A binder for this site on the bacterial activator of photopigment and puc expression faced a mixed chemical problem: covering exposed aromatic side chains while accommodating the acidic stretch beside them, whose carboxylates are costly to strip of water.

Target sequence: MNLYRLIYMSDAADYIDWEDLKDILTKSEKNNAKIDVTGMLVFSDNKFLQVLEGPAKNLSSLYAKISQDARHRNCLLISYTPIHQRVFSAWAMKGVNLAFMKPEMKQFLVKKYGASGTGIALPKDEFLAFSVLYDVYHLNQA

Starting minibinder, 70 residues: SKIKLTLADYQRQMRSLLNMLGRMIRGFEHKMEKSGGKDAEKIAASFEKQLKMLMEPMKEVLEFFLESQQ

In silico complex, binder last:
Amino acid sequence: MNLYRLIYMSDAADYIDWEDLKDILTKSEKNNAKIDVTGMLVFSDNKFLQVLEGPAKNLSSLYAKISQDARHRNCLLISYTPIHQRVFSAWAMKGVNLAFMKPEMKQFLVKKYGASGTGIALPKDEFLAFSVLYDVYHLNQA
Amino acid sequence: SKIKLTLADYQRQMRSLLNMLGRMIRGFEHKMEKSGGKDAEKIAASFEKQLKMLMEPMKEVLEFFLESQQ
């Protein structure tokens, strides 16, 4: 009934390594499952782009905690809107490090969205940000 | 399918993996500083494991680039 989608972007602290990313994702998966939240986190170059779907109060509370986390910097809320059904429902939290994606999949994203630095140009526009997340979500389904 | 890498595309993807190496080095330094030298073996073991994980992605980028040249 109060199902929402939240999309945000942030800068990753420069000391976040691969093990830190895996730890964040493992803890997020456990916590999200308990509060009826599903989503996906994309890491590209030095930026996080994340989508969360679930009850409005759970999402707003979770985003407040994320924005206070030292590992996230310069948080930008891109979208916070009601939805009728989930799109990113397969995982309580799925993480994708674009650096480790198959080269052809990375190149597909670069051709579609453009390059920025060593990664793809992560859009700040709500529609395009959703499009990136949707493409990454489906490229990573088994 | 028909996706190919130019030399510039190869360089971008390889530099992305090198940026991850930089993060692994800074992550190691950060954890060593925060622990005050405590847990040094554990922190070093994690760092070594992460270094080993970079080799296969780098090989995949090179191989796909070489296939793109054929």

All structures and shifts in binding came from computation, not experiment. Each variant was built on the working design, the best so far, and its change was kept only if it beat that design.

## Variant 1: Q13S

Q13S, in the binder's first helix, was inferior by the score. Gln13 had rested against target Pro103 and Lys106, hydrogen bonding to the lysine and to the proline's backbone. Serine only grazed them, probably being too short to bridge the gap.

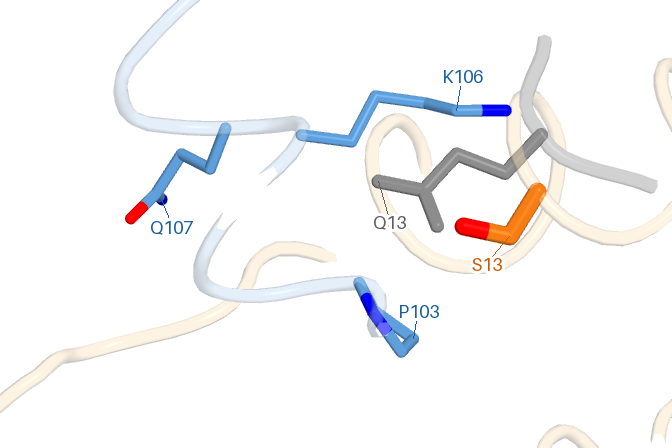
Q13S beside target Pro103, Lys106 and Gln107, with the old side chain gray, the new one orange and target residues blue. Here and below, any dashes link polar atoms that lie close in one sampled model; some don't hold up in repeat predictions, and the text doesn't count them.

## Variant 2: K31E

By the score, K31E was far inferior. Lys31, further along the same helix, had formed salt bridges with target Asp17 and Asp20. With glutamate, the complex could not be modelled reliably, so repulsion among the three carboxylates remained a plausible inference.

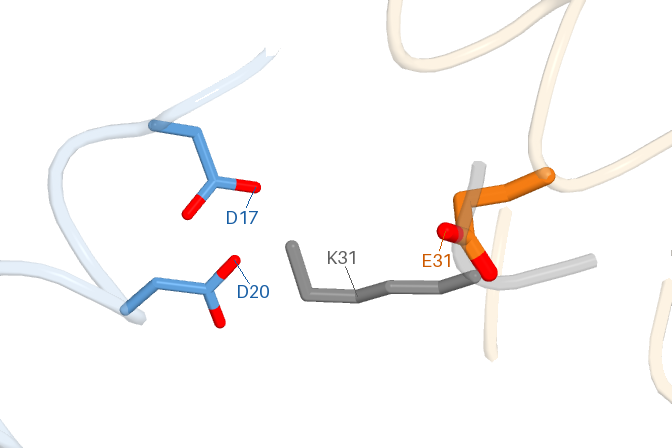
K31E with target Asp17 and Asp20.

## Variant 3: R12I

The first-helix change R12I proved superior by the score and entered the working design. Arginine had touched target loop residues Ala115 and Thr118, whereas isoleucine touched only Ala115. Nearby, binder Asn19 switched a hydrogen bond from target Asp45 to Asn46 and settled against Thr118. A compact nonpolar side chain may have suited this loop, or the benefit may have come through Asn19.

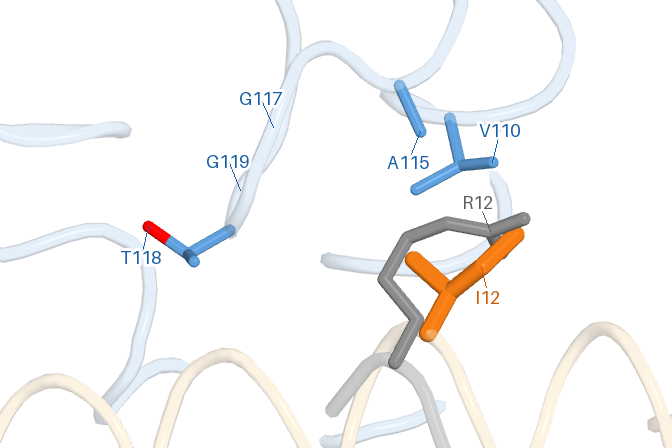
R12I near target Val110, Ala115 and Thr118.

## Variant 4: H30R

H30R came out inferior by the score. His30, in the first helix, had lain against target Tyr15. Arginine kept that contact and added a hydrogen bond to the tyrosine, while binder Asn19 reverted to its earlier partners. The extra bond may not have repaid the cost of ordering a long, flexible side chain.

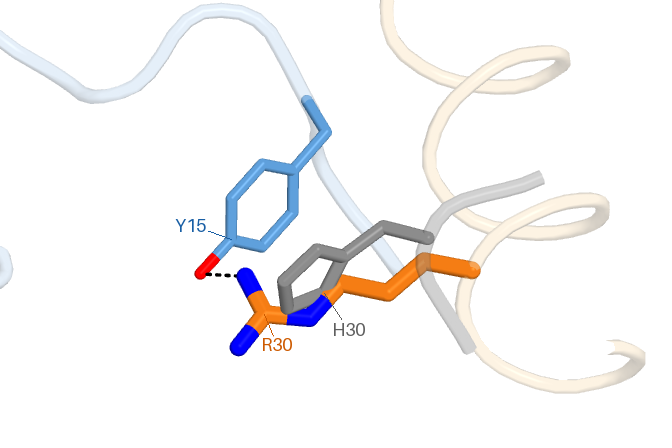
H30R next to target Tyr15.

## Variant 5: N19R

The score placed N19R far below the working design. From the first helix, Asn19 had hydrogen bonded to target Asn46 and Thr118. Arginine kept a bond to Thr118 but exchanged Asn46 for a salt bridge with target Asp45, and binder Ile12 lost target Ala115. A small amide apparently fitted between these loops better than a bulky cation, even one with a charge partner.

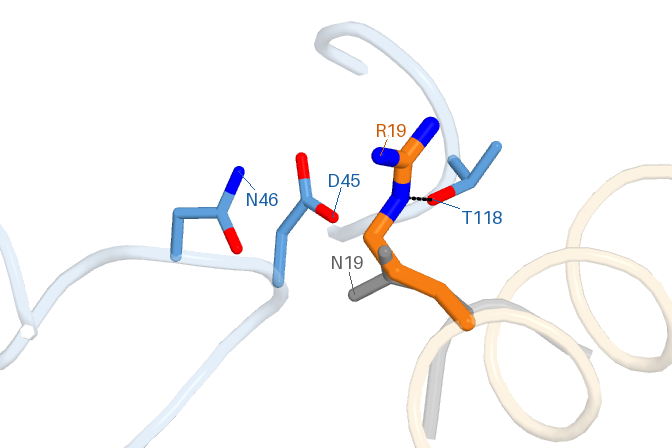
N19R among target Asp45, Asn46 and Thr118.

## Variant 6: P57S

P57S, in the second helix, was superior by the score and joined R12I in the working design. Serine sat against target Phe100 as proline had. New contacts linked binder Met53 to Phe100, binder Met20 to target Asn97, and binder Arg15 to target Gly117. Proline cannot donate a backbone hydrogen bond, so its removal may have let the helix relax and seat differently.

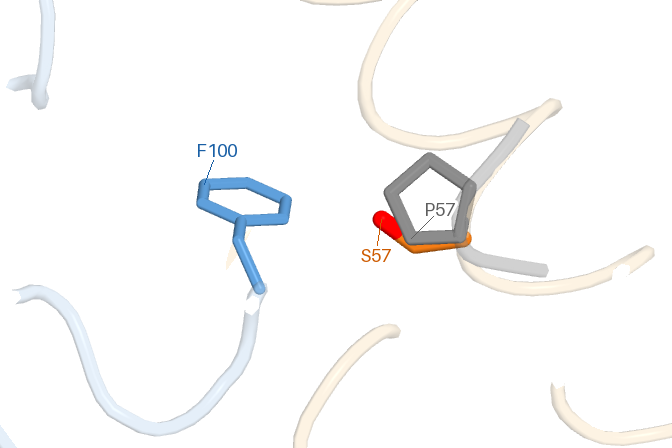
P57S beside target Phe100.

## Variant 7: S46A

With S46A, the design was inferior by the score. Ser46, in the second helix, had only brushed target Glu19, and alanine made no lasting contact. The binder's Met20 and Arg15 lost their newly gained partners, but the local contacts offered little explanation.

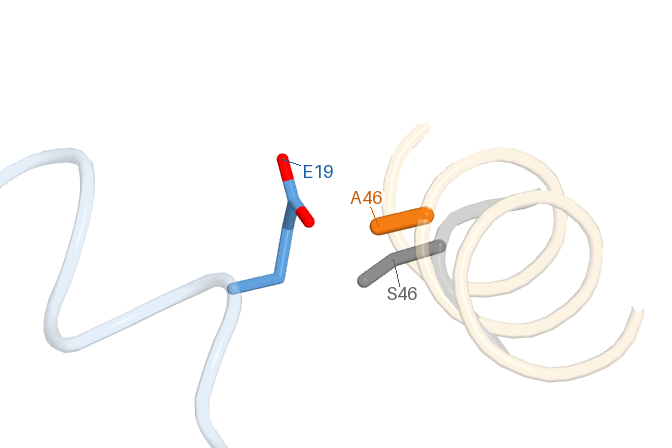
S46A near target Glu19.

## Variant 8: H30R

Tried with Ser57 now present, H30R was again inferior by the score. Arginine lay against target Tyr15 as histidine had, this time without a hydrogen bond. The same result on two backgrounds suggested that the histidine ring was the better partner for the tyrosine.

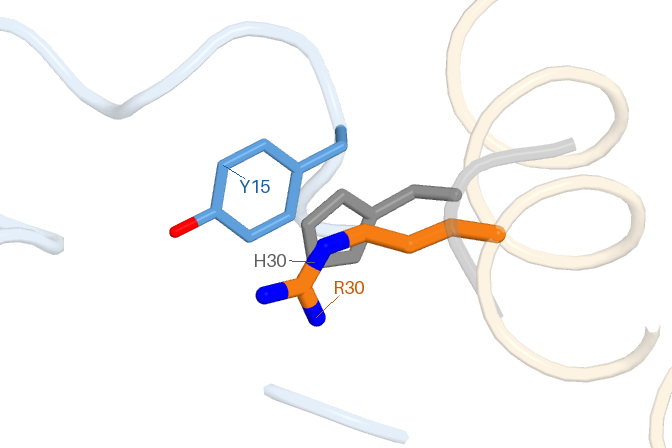
H30R with target Tyr15.

## Variant 9: R23N

R23N gave a variant inferior by the score. Arg23 had reached from the first helix to hydrogen bond with target Asn46 and the backbone of Ala13 and Ile16, while leaning on target Asp14 and Phe43. Asparagine retained three partners but lost Ala13 and Phe43, probably for lack of reach and donor groups.

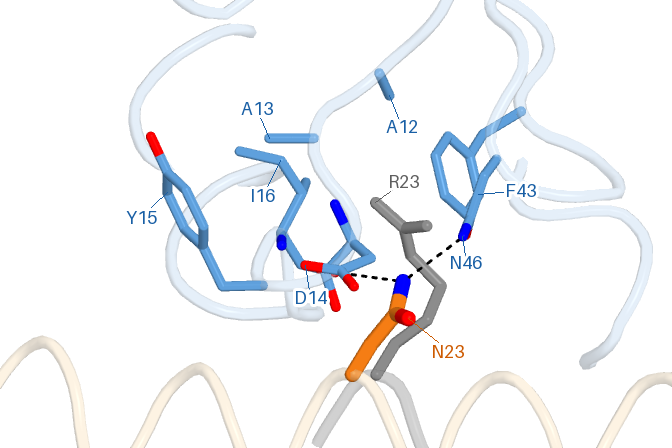
R23N among target Ala13, Asp14, Ile16, Phe43 and Asn46.

## Variant 10: L54V

L54V was about level by the score, so leucine stayed. Both side chains met target Phe100 from the second helix, suggesting that a somewhat smaller hydrophobic group could do the same job.

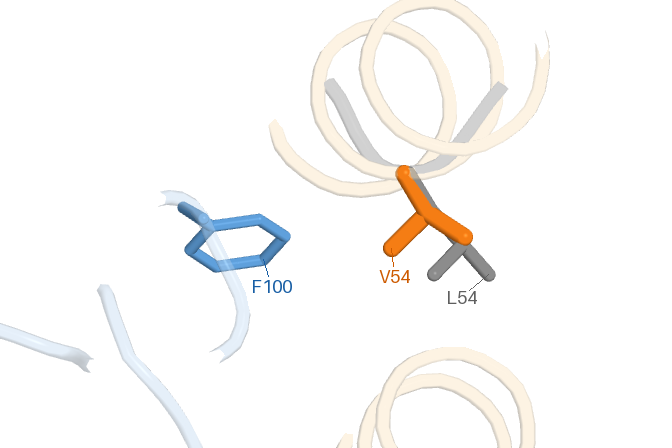
L54V next to target Phe100.

## Variant 11: L17A

L17A was inferior by the score, and by a wide margin. Leu17, in the first helix, had nestled against target Ala99 and Phe100, while alanine held no consistent contact. A new hydrogen bond from binder Ser57 to the Ala99 backbone apparently could not replace the lost nonpolar burial.

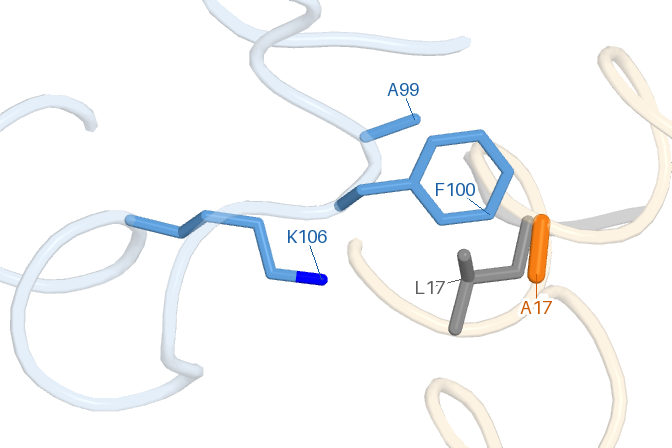
L17A with target Ala99, Phe100 and Lys106.

## Variant 12: H30K

Judged by the score, H30K was far inferior. Lysine still touched target Tyr15, but binder Met20 lost target Phe43 and Asn97. As with arginine, a flexible cation seemed a poor substitute for a ring, although the contacts did not clearly explain the larger penalty.

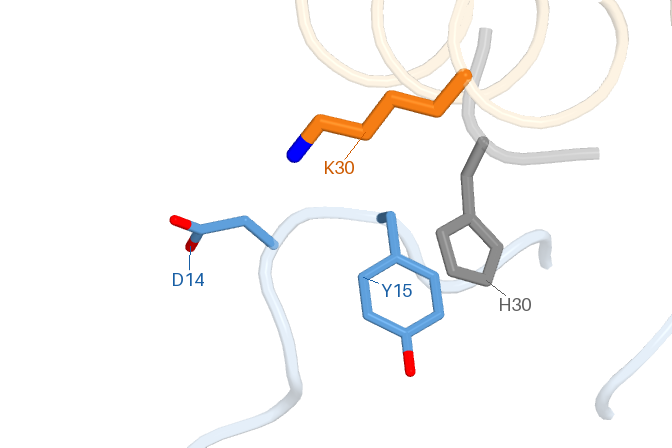
H30K beside target Asp14 and Tyr15.

## Variant 13: R23V

R23V turned out inferior by the score. Valine touched only target Asp17, giving up all of arginine's contacts. Its side chain cannot donate hydrogen bonds, so this result, like that for asparagine, pointed to a need for a long donor.

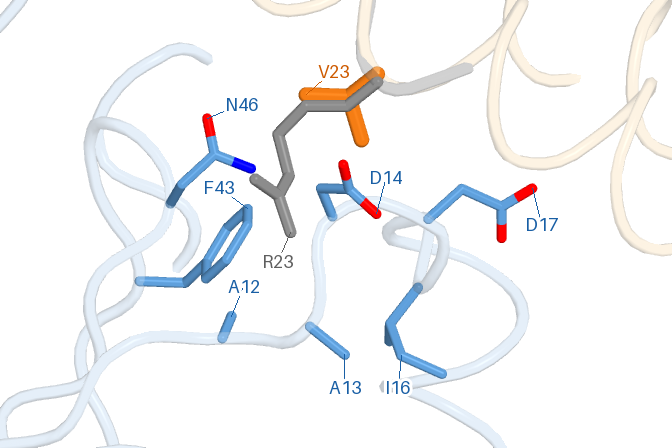
R23V near target Ala13, Ile16, Asp17, Phe43 and Asn46.

## Variant 14: S46G

S46G left the score essentially unchanged and was not carried forward. Glycine skimmed target Glu19 much as serine had. The hydroxyl therefore seemed dispensable, making its loss an unlikely explanation for the alanine result.

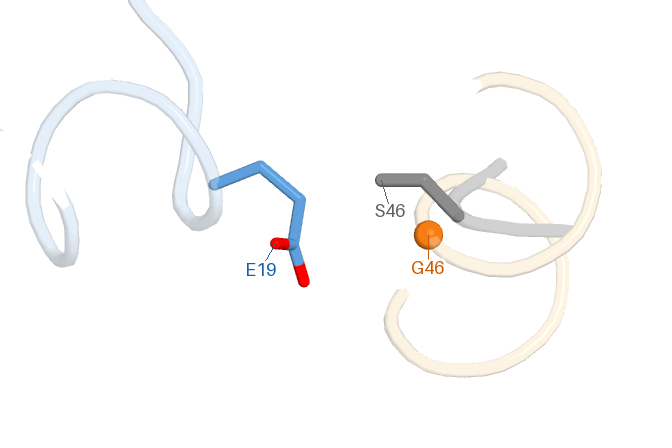
S46G with target Glu19.

## Variant 15: Q13A

The Q13A variant was far inferior by the score. Alanine still touched target Lys106 but lost glutamine's hydrogen bonds to target Pro103, Lys106 and Gln107. The backbone of binder Lys4 picked up Gln107, seemingly without compensating. Together with Q13S, this argued for both length and polarity here.

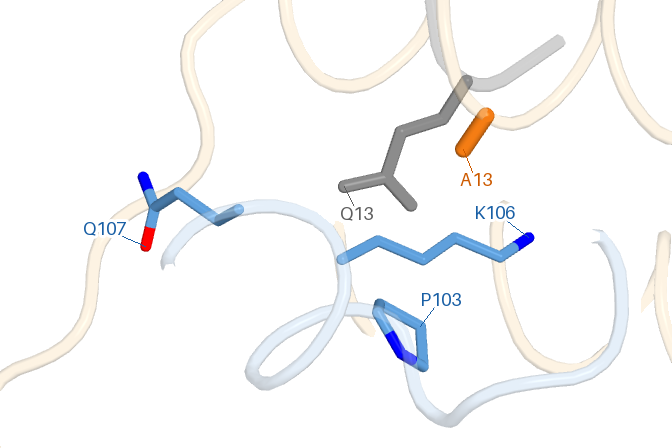
Q13A beside target Pro103, Lys106 and Gln107.

## Variant 16: Q50Y

Q50Y, in the second helix, proved inferior by the score. Gln50 had hydrogen bonded to target Asp17 and the backbone of Trp18. Tyrosine instead lay against Trp18 and bonded to target Glu19. The aromatic contact and new bond were probably worth less than the amide's original pair.

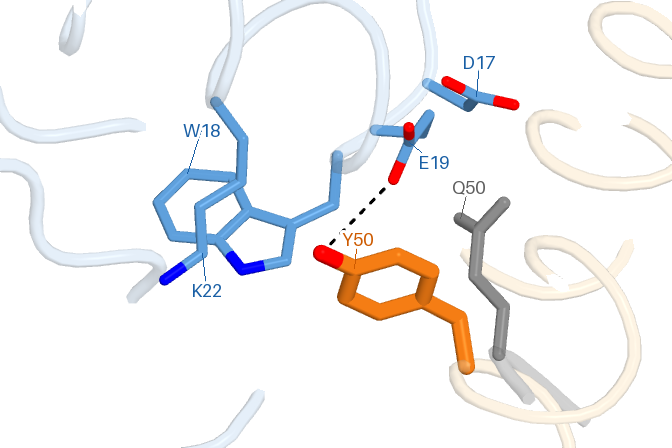
Q50Y among target Asp17, Trp18, Glu19 and Lys22.

## The resulting design

The best design overall carried R12I and P57S. It was superior to the start by the score, and its interface was predicted with confidence.

Final sequence: SKIKLTLADYQIQMRSLLNMLGRMIRGFEHKMEKSGGKDAEKIAASFEKQLKMLMESMKEVLEFFLESQQ

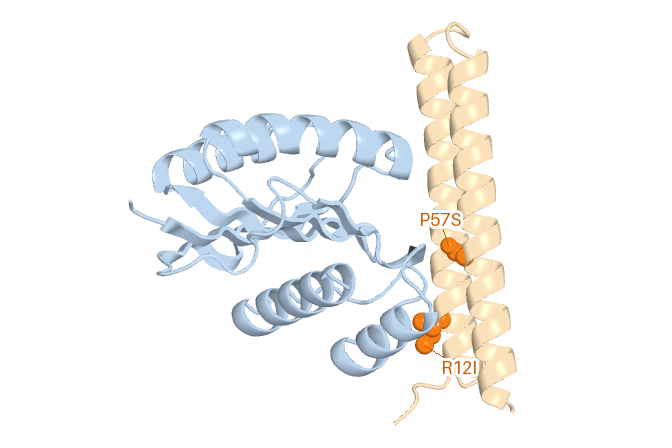
The final complex, with the target pale blue, the binder pale orange and the side chains changed by R12I and P57S as orange spheres.

The predictions favored a hydrophobic center flanked by well-placed polar groups. Binder Leu17, Met20, Met53 and Leu54 covered target Phe100, with bulk apparently needed at 17 and valine tolerated at 54; the methionines went untested. Along the target's acidic stretch, the preferred binder residues were a long donor at Arg23, a ring at His30, a positive charge at Lys31 and an amide at Gln50. Elsewhere on the binder, the predictions favored amides at 13 and 19, isoleucine over arginine at 12, and serine over proline at 57.

They argued against shortening binder residues 13, 17 or 23, and against an acid at 31, alanine at 46 or tyrosine at 50. They also disfavored long cations at 19 and 30: even beside an acidic surface, fit appeared to matter more than added positive charge.